Designing a minibinder for a family 4 uracil-DNA glycosylase

An isoleucine stands out from a strand of the target, a family 4 uracil-DNA glycosylase from Lactobacillaceae. The starting 68-residue binder covers it with a helix and pairs its own second strand with that target strand.

Target sequence: MFYTNNNKLGVRIVETYLSTDQVKLARQLVTDNDNLEGLVISAGSLDPKLVLVAEAPGAKEIETGLPFMGPSGQELNKWLDYLGIKRTEVYFAKTVFGRPFKLKAERKSDRKPTNAELKAFAPLLDAELTHFTDRLIVPVGGTALSRLLGKQATITNLHGQLITAPVQRLDPVTNKYELTQQTYQLFPLFHPSYVRRFPSKRNLAYQDLDILKQLLNP

Starting binder: MSESSFTEEQRKERERQRKIVKKIADEIAEELLKRGNPGLSPKSQILVTVQFPDGTNWIIQLFGEDLQ

This is the structural model for those sequences.
């Protein structure tokens, strides 16, 4: 939810399943990594109709504190509208909480999170997911999907399908992913940027949304 | 465990909490605007965590838009 007192100061008030210590950890992880910037904490409805798992915040998101402000985020907003889902009915989770960037001629550009970054933030996502065993989990894009289901899970093969499976959690002793005891219901979607770049995939994306809409409104 | 559904009493308590947190957020934002923007940026945000006795956490995020 976005809240402002005037046009020059952004204020966001959200609920989170993260503890105070987990929020502190998220801040420290971004502060300690010169190639991550900003901070967007997972938050939203604690009794959601669905849980979105995105890869990372975008450049516009970290500047405004508002989710879905960049072109990909605007497309995702259109998808929520198509589904009949208010943003206040969603829990917004992320695989990493800072924007991964790289420098090209002194300009920042987006990059995928590294495996080390995904593992560093994994305890936060792992903790959040324990609250959603009876909710539909919607990984958005390939990075979010593979973080949950492993490297063999590809968005091309799994988009638009309801999957019941255990997910990856990070074992803090071995620093390796292991499967959860509980299962989750997952419905992977293409990343909005992929659909924007490849208009031929728009029909597939909306076929997926039609299926998801039926799952949410049986 | 399939206990992510809230009871009516939990919903009422969370709405009460939301009103309190909103009032706190408004007061903090008003004070910050009176004193001038502290130069917030995408990497430099103010986070205020409000924890209630029932264990719930609320986050007030304050950040600069168009103020950088």
């Amino acid at each position: 939810m976005f809240y402002t007192n005037n046009n020059k100061l952004g204020v966001r008030i959200v609920e989170t399943y993260l503890s105070t210590d987990q929020v502190k950890l998220a801040r420290q992880l971004v502060t300690d990594n010169d190639n991550l910037e900003g901070l967007v904490i997972s938050a939203g409805s604690l009794d959601p109709k669905l849980v979105l798992v995105a890869e990372a915040p975008g450049a516009k998101e970290i500047e405004t504190g508002l989710p879905f402000m960049g072109p990909s985020g605007q497309e995702l907003n259109k998808w929520l509208d198509y589904l009949g889902i208010k943003r206040t009915e969603v829990y917004f989770a992320k695989t990493v909480f800072g924007r991964p960037f790289k420098l090209k001629a002194e300009r920042k550009s987006d990059r995928k999170p590294t495996n080390a970054e995904l593992k560093a933030f994994a305890p936060l996502l792992d903790a959040e997911l324990t609250h959603f065993t009876d909710r539909l989990i919607v990984p958005v894009g390939g990075t979010a999907l593979s973080r949950l289901l492993g490297k063999q899970a590809t968005i091309t093969n799994l988009h638009g399908q309801l999957i019941t499976a255990p997910v990856q959690r990070l074992d803090p002793v071995t620093n390796k992913y292991e499967l959860t005891q509980q299962t989750y219901q997952l419905f992977p979607l293409f990343h909005p940027s992929y659909v924007r770049r490849f208009p031929s995939k728009r029909n597939l994306a909306y076929q997926d949304l039609d299926i998801l809409k039926q799952l949410l409104n049986p | 465990m399939s206990e992510s559904s809230f009871t009516e009493e939990q919903r009422k308590e969370r709405e009460r909490q939301r009103k309190i947190v909103k009032k706190i957020a408004d007061e903090i934002a008003e004070e910050l605007l009176k004193r001038g923007n502290p130069g917030l940026s995408p990497k430099s945000q103010i986070l205020v965590t409000v924890q209630f006795p029932d264990g719930t956490n609320w986050i007030i995020q304050l950040f600069g838009e168009d103020l950088q």

All structures here are computed, and every verdict on binding is a prediction from a modelled interface, not a measurement. Each design makes one change to the incumbent, the best design so far.

1. Problem: Binder helix residue D26 has no steady contact with the target. How does D to Q at position 26 rate for binding? Solution: Harmful, the prediction suggests, so D26 stays. The model cannot place this design reliably, which leaves the cause open.

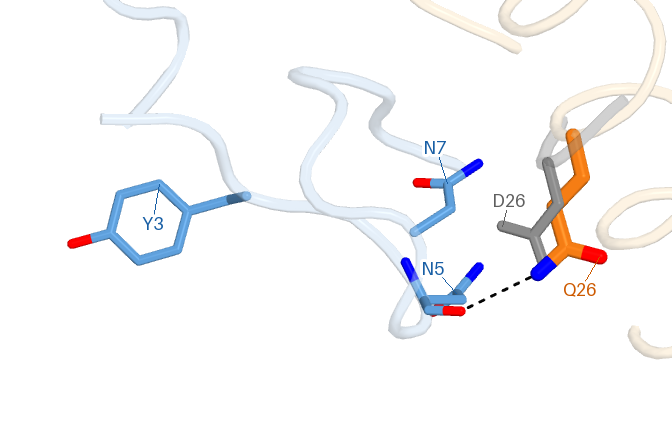
D to Q at position 26, with the old side chain gray, the new one orange, and target Y3, N5 and N7 blue. Dashes in these pictures mark polar contacts in a single prediction; some don't hold up in repeat predictions, and the text doesn't count them.

2. Problem: On the binder's second strand, N57 hydrogen-bonds to the backbones of target T16 and L18. Does N to W at position 57 make the association less stable? Solution: Yes, predicted stability falls, and the incumbent stands. No trustworthy pose emerges, so it is only a guess that tryptophan is too bulky here.

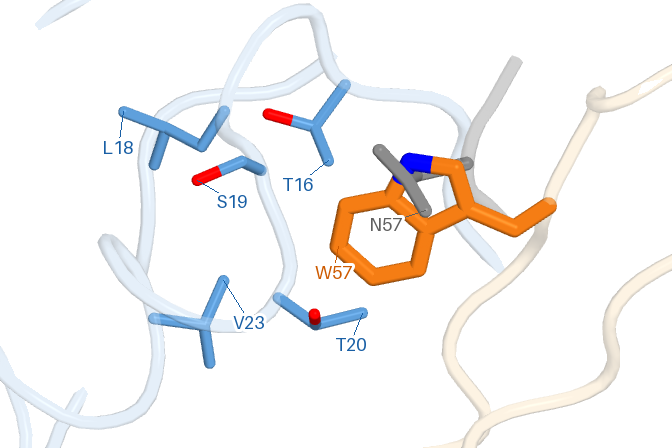
N to W at position 57, beside target T16, L18, T20 and V23.

3. Problem: Further along that strand, binder L62 rests against target L9 and V11. Does L to F at position 62 gain or lose affinity? Solution: It gains predicted affinity and becomes the incumbent. F62 touches the same pair, and its larger ring may cover them more fully. Elsewhere, binder I60 meets target I13, while binder R18 loses its salt bridge to target E15.

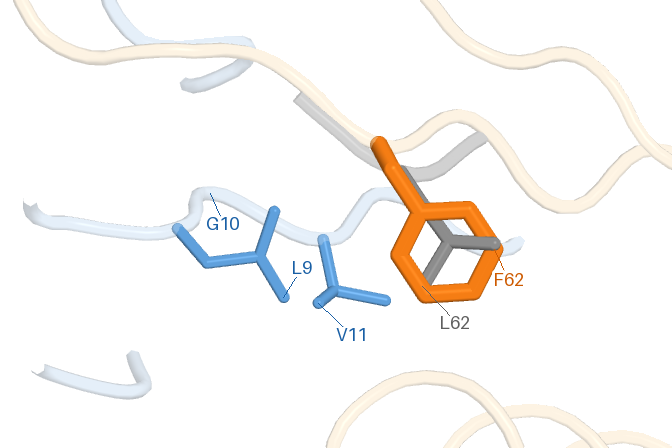
L to F at position 62, with target L9, G10 and V11.

4. Problem: Binder strand residue F63 pairs its backbone with target G10 and lies against G10 and T64. What happens to binding with F to T at position 63? Solution: Predicted binding decreases, so F63 remains. The new pose is uncertain, but a small, polar threonine probably cannot replace the ring's broad surface.

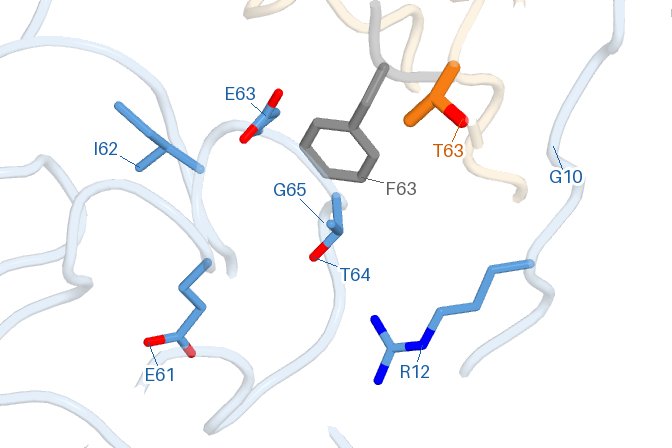
F to T at position 63, near target G10, R12, T64 and G65.

5. Problem: The incumbent's F62 contacts target L9 and V11. How would you rate F to Y at position 62? Solution: Most likely harmful, by prediction, and F62 is kept. Tyrosine touches the same residues, and binder R18 regains its salt bridge to target E15. The added hydroxyl may be poorly suited to this nonpolar patch.

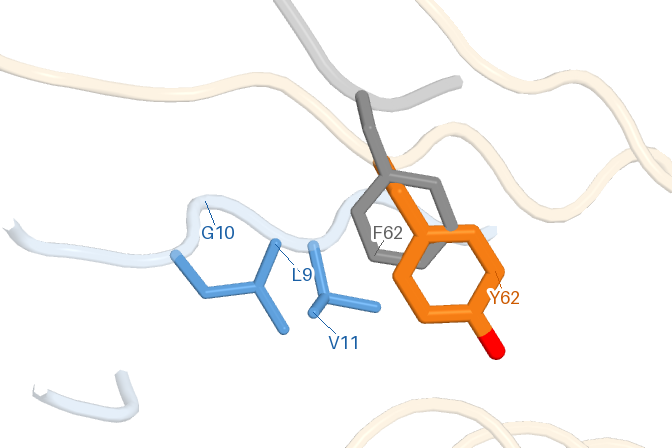
F to Y at position 62, alongside target L9, G10 and V11.

6. Problem: Binder N57 still bonds to the backbones of target T16 and L18. Does N to V at position 57 destabilize the association? Solution: No, the modelled association becomes more stable, and this design takes over. V57 keeps the backbone pairing and trades the L18 bond for packing against target T16 and T20, though binder V21 leaves target I13. Compact, branched valine favors strands, which may explain why it fares better than tryptophan.

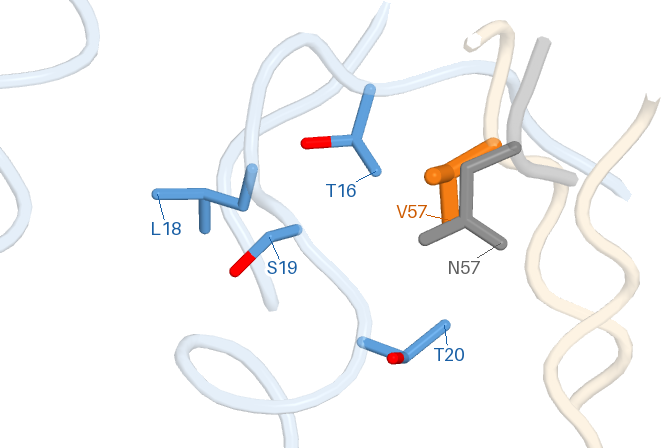
N to V at position 57, with target T16, L18, S19 and T20.

7. Problem: On the binder's first strand, Q51 only grazes target T20. Is affinity gained or lost with Q to M at position 51? Solution: Computed affinity is lost, and Q51 stays. Methionine makes no more of T20, and binder T49 loses contact with target V23. A nonpolar side chain may offer little where so little of it meets the target.

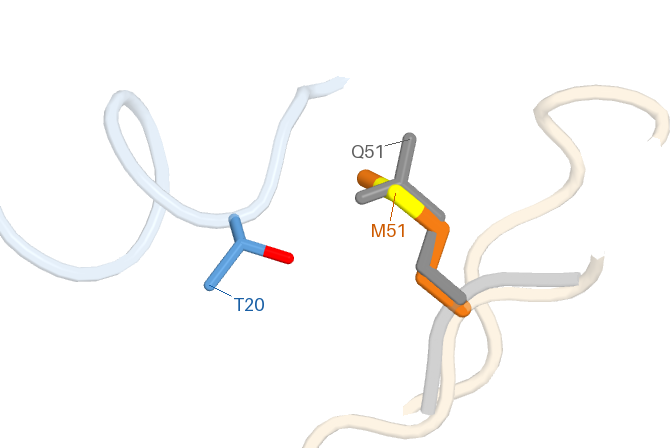
Q to M at position 51, next to target T20.

8. Problem: Binder S44 lies in a loop without lasting target contact. Suppose S to N at position 44 is introduced: what happens to binding? Solution: Predicted binding increases, and N44 is carried forward. Asparagine finds no regular partner on the target either, so the contacts do not explain the gain.

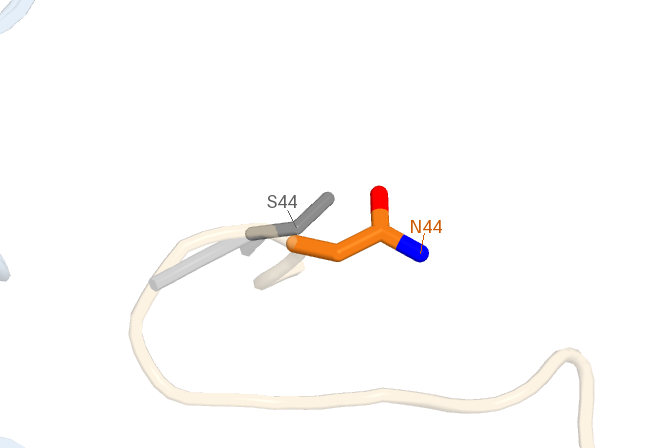
S to N at position 44, with no target residue close enough to draw.

9. Problem: On the second strand, binder I59 pairs with the backbone of target V14 and touches target T16 and I41. How does I to V at position 59 rate? Solution: Neutral, as far as the prediction goes, so the incumbent holds. V59 keeps V14 and I41 but loses T16. Binder L47 gains target R27, while binder Q61 loses its side-chain bond to target R12. Valine apparently preserves enough of isoleucine's branched, nonpolar character.

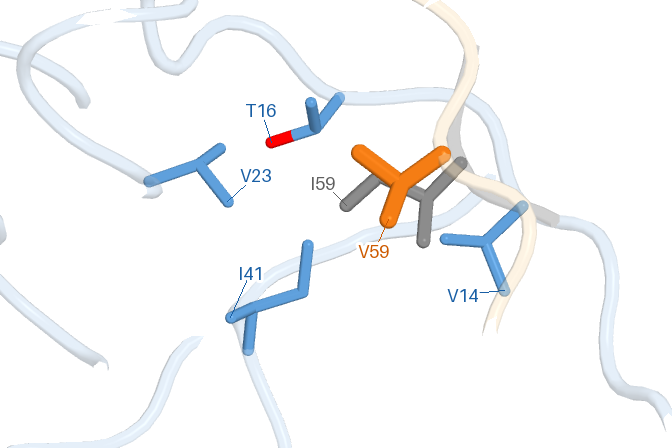
I to V at position 59, among target V14, T16, V23 and I41.

10. Problem: Binder strand residue W58 leans on target I13 and E15. Does W to F at position 58 make the complex less stable? Solution: No, it is predicted to be more stable, giving a new incumbent. F58 retains only E15. In the binder's helix, K22 gains target M1 and Y3, and A29 gains target N5, while on the strand V57 loses target T20. The smaller ring may let the helix settle against the start of the target chain.

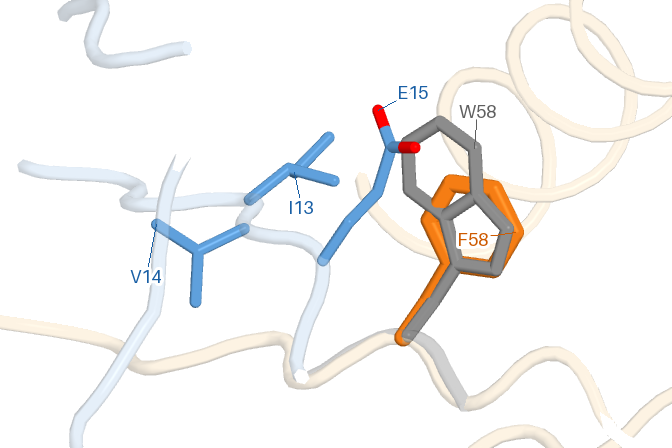
W to F at position 58, beside target I13, V14 and E15.

11. Problem: Binder strand residue Q61 hydrogen-bonds to target R12 through both backbone and side chain. Does Q to I at position 61 gain or lose affinity? Solution: Neither; expected affinity is about the same, and Q61 is retained. Isoleucine keeps only the backbone bond. The binder's helix loses contacts with target M1 and Y3 but gains others with F2, T4 and I13. Either these shifts compensate, or the side-chain bond contributes little.

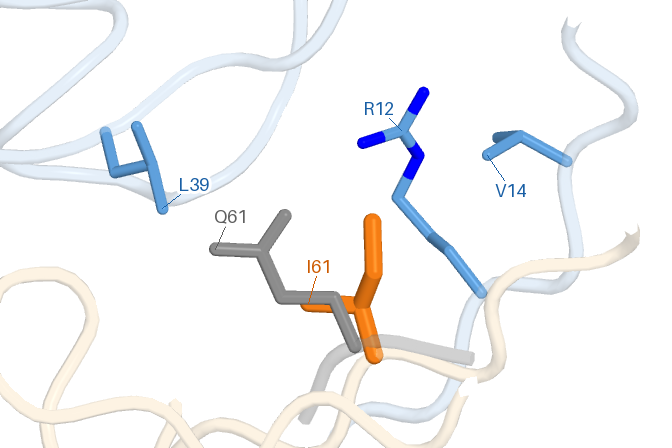
Q to I at position 61, near target R12, V14 and L39.

12. Problem: Binder F63 now touches target G10, R12, T64 and G65. What does F to T at position 63 do to binding in this incumbent? Solution: Modelled binding decreases again, and the change is dropped. T63 holds the backbone bond to G10 but none of the packing, and the binder's helix loses target M1 and Y3. New contacts elsewhere, including binder L47 with target L39, apparently cannot make up for the ring.

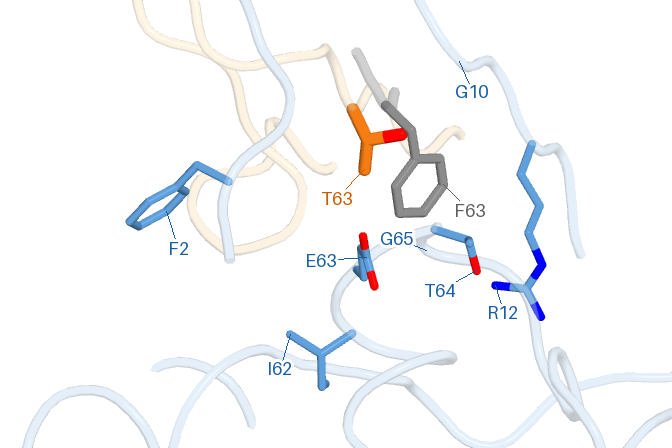
F to T at position 63, with target F2, G10, R12, T64 and G65.

13. Problem: Binder strand residue I60 sits against target I13. How would you rate I to F at position 60? Solution: Very harmful, according to the prediction, so I60 stays. F60 still reaches I13, but binder K22 loses target M1 and Y3, and binder A29 loses target N5, while a binder loop gains target I62 and T64. The ring may crowd the space between strand and helix.

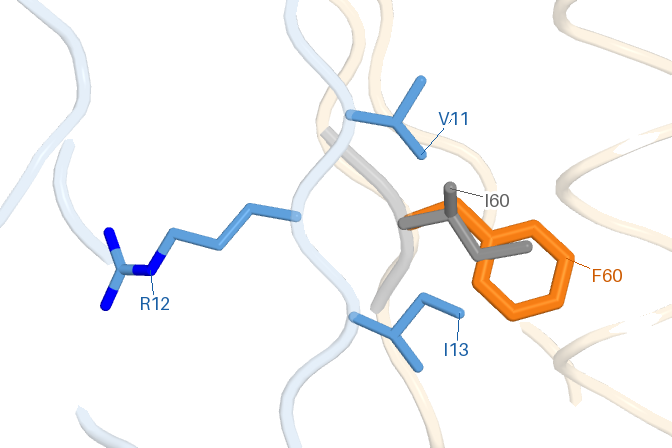
I to F at position 60, alongside target V11, R12 and I13.

14. Problem: Binder I59, still paired with target V14, now contacts target T16, V23 and I41. Does I to V at position 59 make this association less stable? Solution: No, computed stability is about the same, and the incumbent remains. Valine again gives up T16 and keeps the rest. Binder T49 gains target T20, while the helix loses target M1 and Y3. Isoleucine's extra carbon seems dispensable.

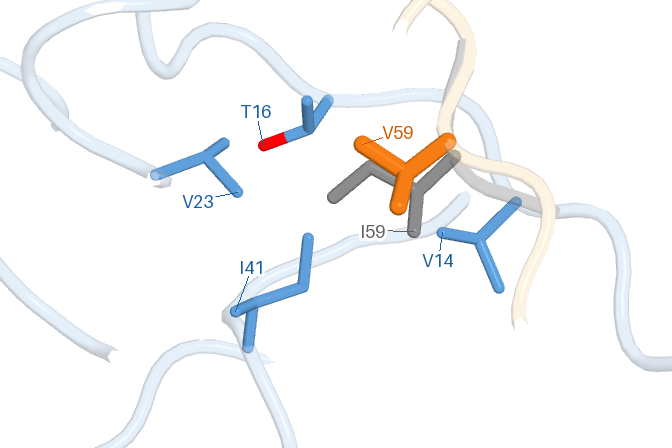
I to V at position 59, with target V14, T16, V23 and I41.

15. Problem: Binder helix residue A25 nestles against target I13. Does A to E at position 25 raise or lower affinity? Solution: Predicted affinity drops sharply, and A25 is kept. Glutamate touches target V11 and I13, while the helix loses target M1 and Y3. Burying a larger, charged group against nonpolar side chains is probably costly.

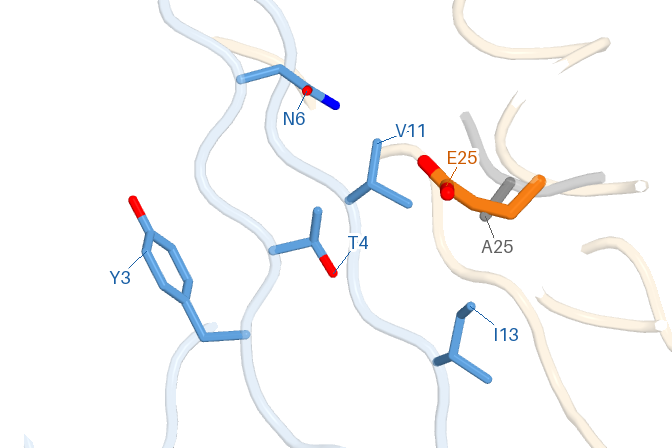
A to E at position 25, near target Y3, V11 and I13.

The best design overall is design 10, predicted to bind far better than the start. It carries S to N at position 44, N to V at position 57, W to F at position 58 and L to F at position 62.

Final binder: MSESSFTEEQRKERERQRKIVKKIADEIAEELLKRGNPGLSPKNQILVTVQFPDGTVFIIQFFGEDLQ

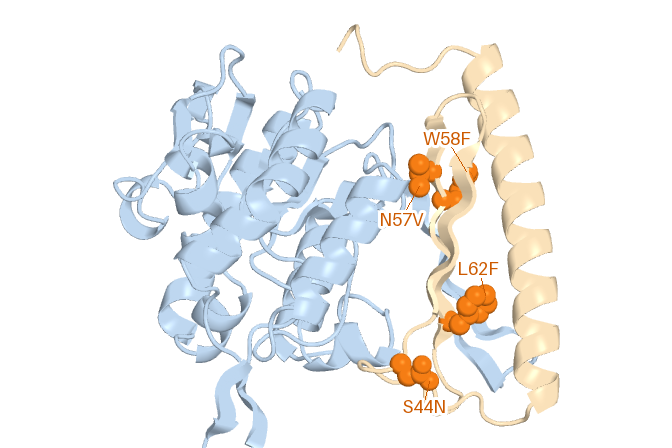
The final complex, with the target pale blue, the binder pale orange and the side chains that differ from the start as orange spheres.

The predictions favor a binder that extends the target's sheet, with binder positions 57, 59, 61, 63 and 65 pairing with the backbones of target T16, V14, R12, G10 and K8. Along that binder strand, they prefer valine at 57 and accept isoleucine or valine at 59 and glutamine or isoleucine at 61. Phenylalanine is favored at 58 beside target E15, at 62 over target L9 and V11, and at 63 against target G10 and T64. Asparagine at loop position 44 also helps, for no evident reason.

Around target I13, the predictions favor modest nonpolar side chains: alanine at binder position 25 and isoleucine at 60. Glutamate at the former and phenylalanine at the latter bring the largest predicted losses. The models also argue against glutamine at 26, methionine at 51, tryptophan at 57, tyrosine at 62 and threonine at 63.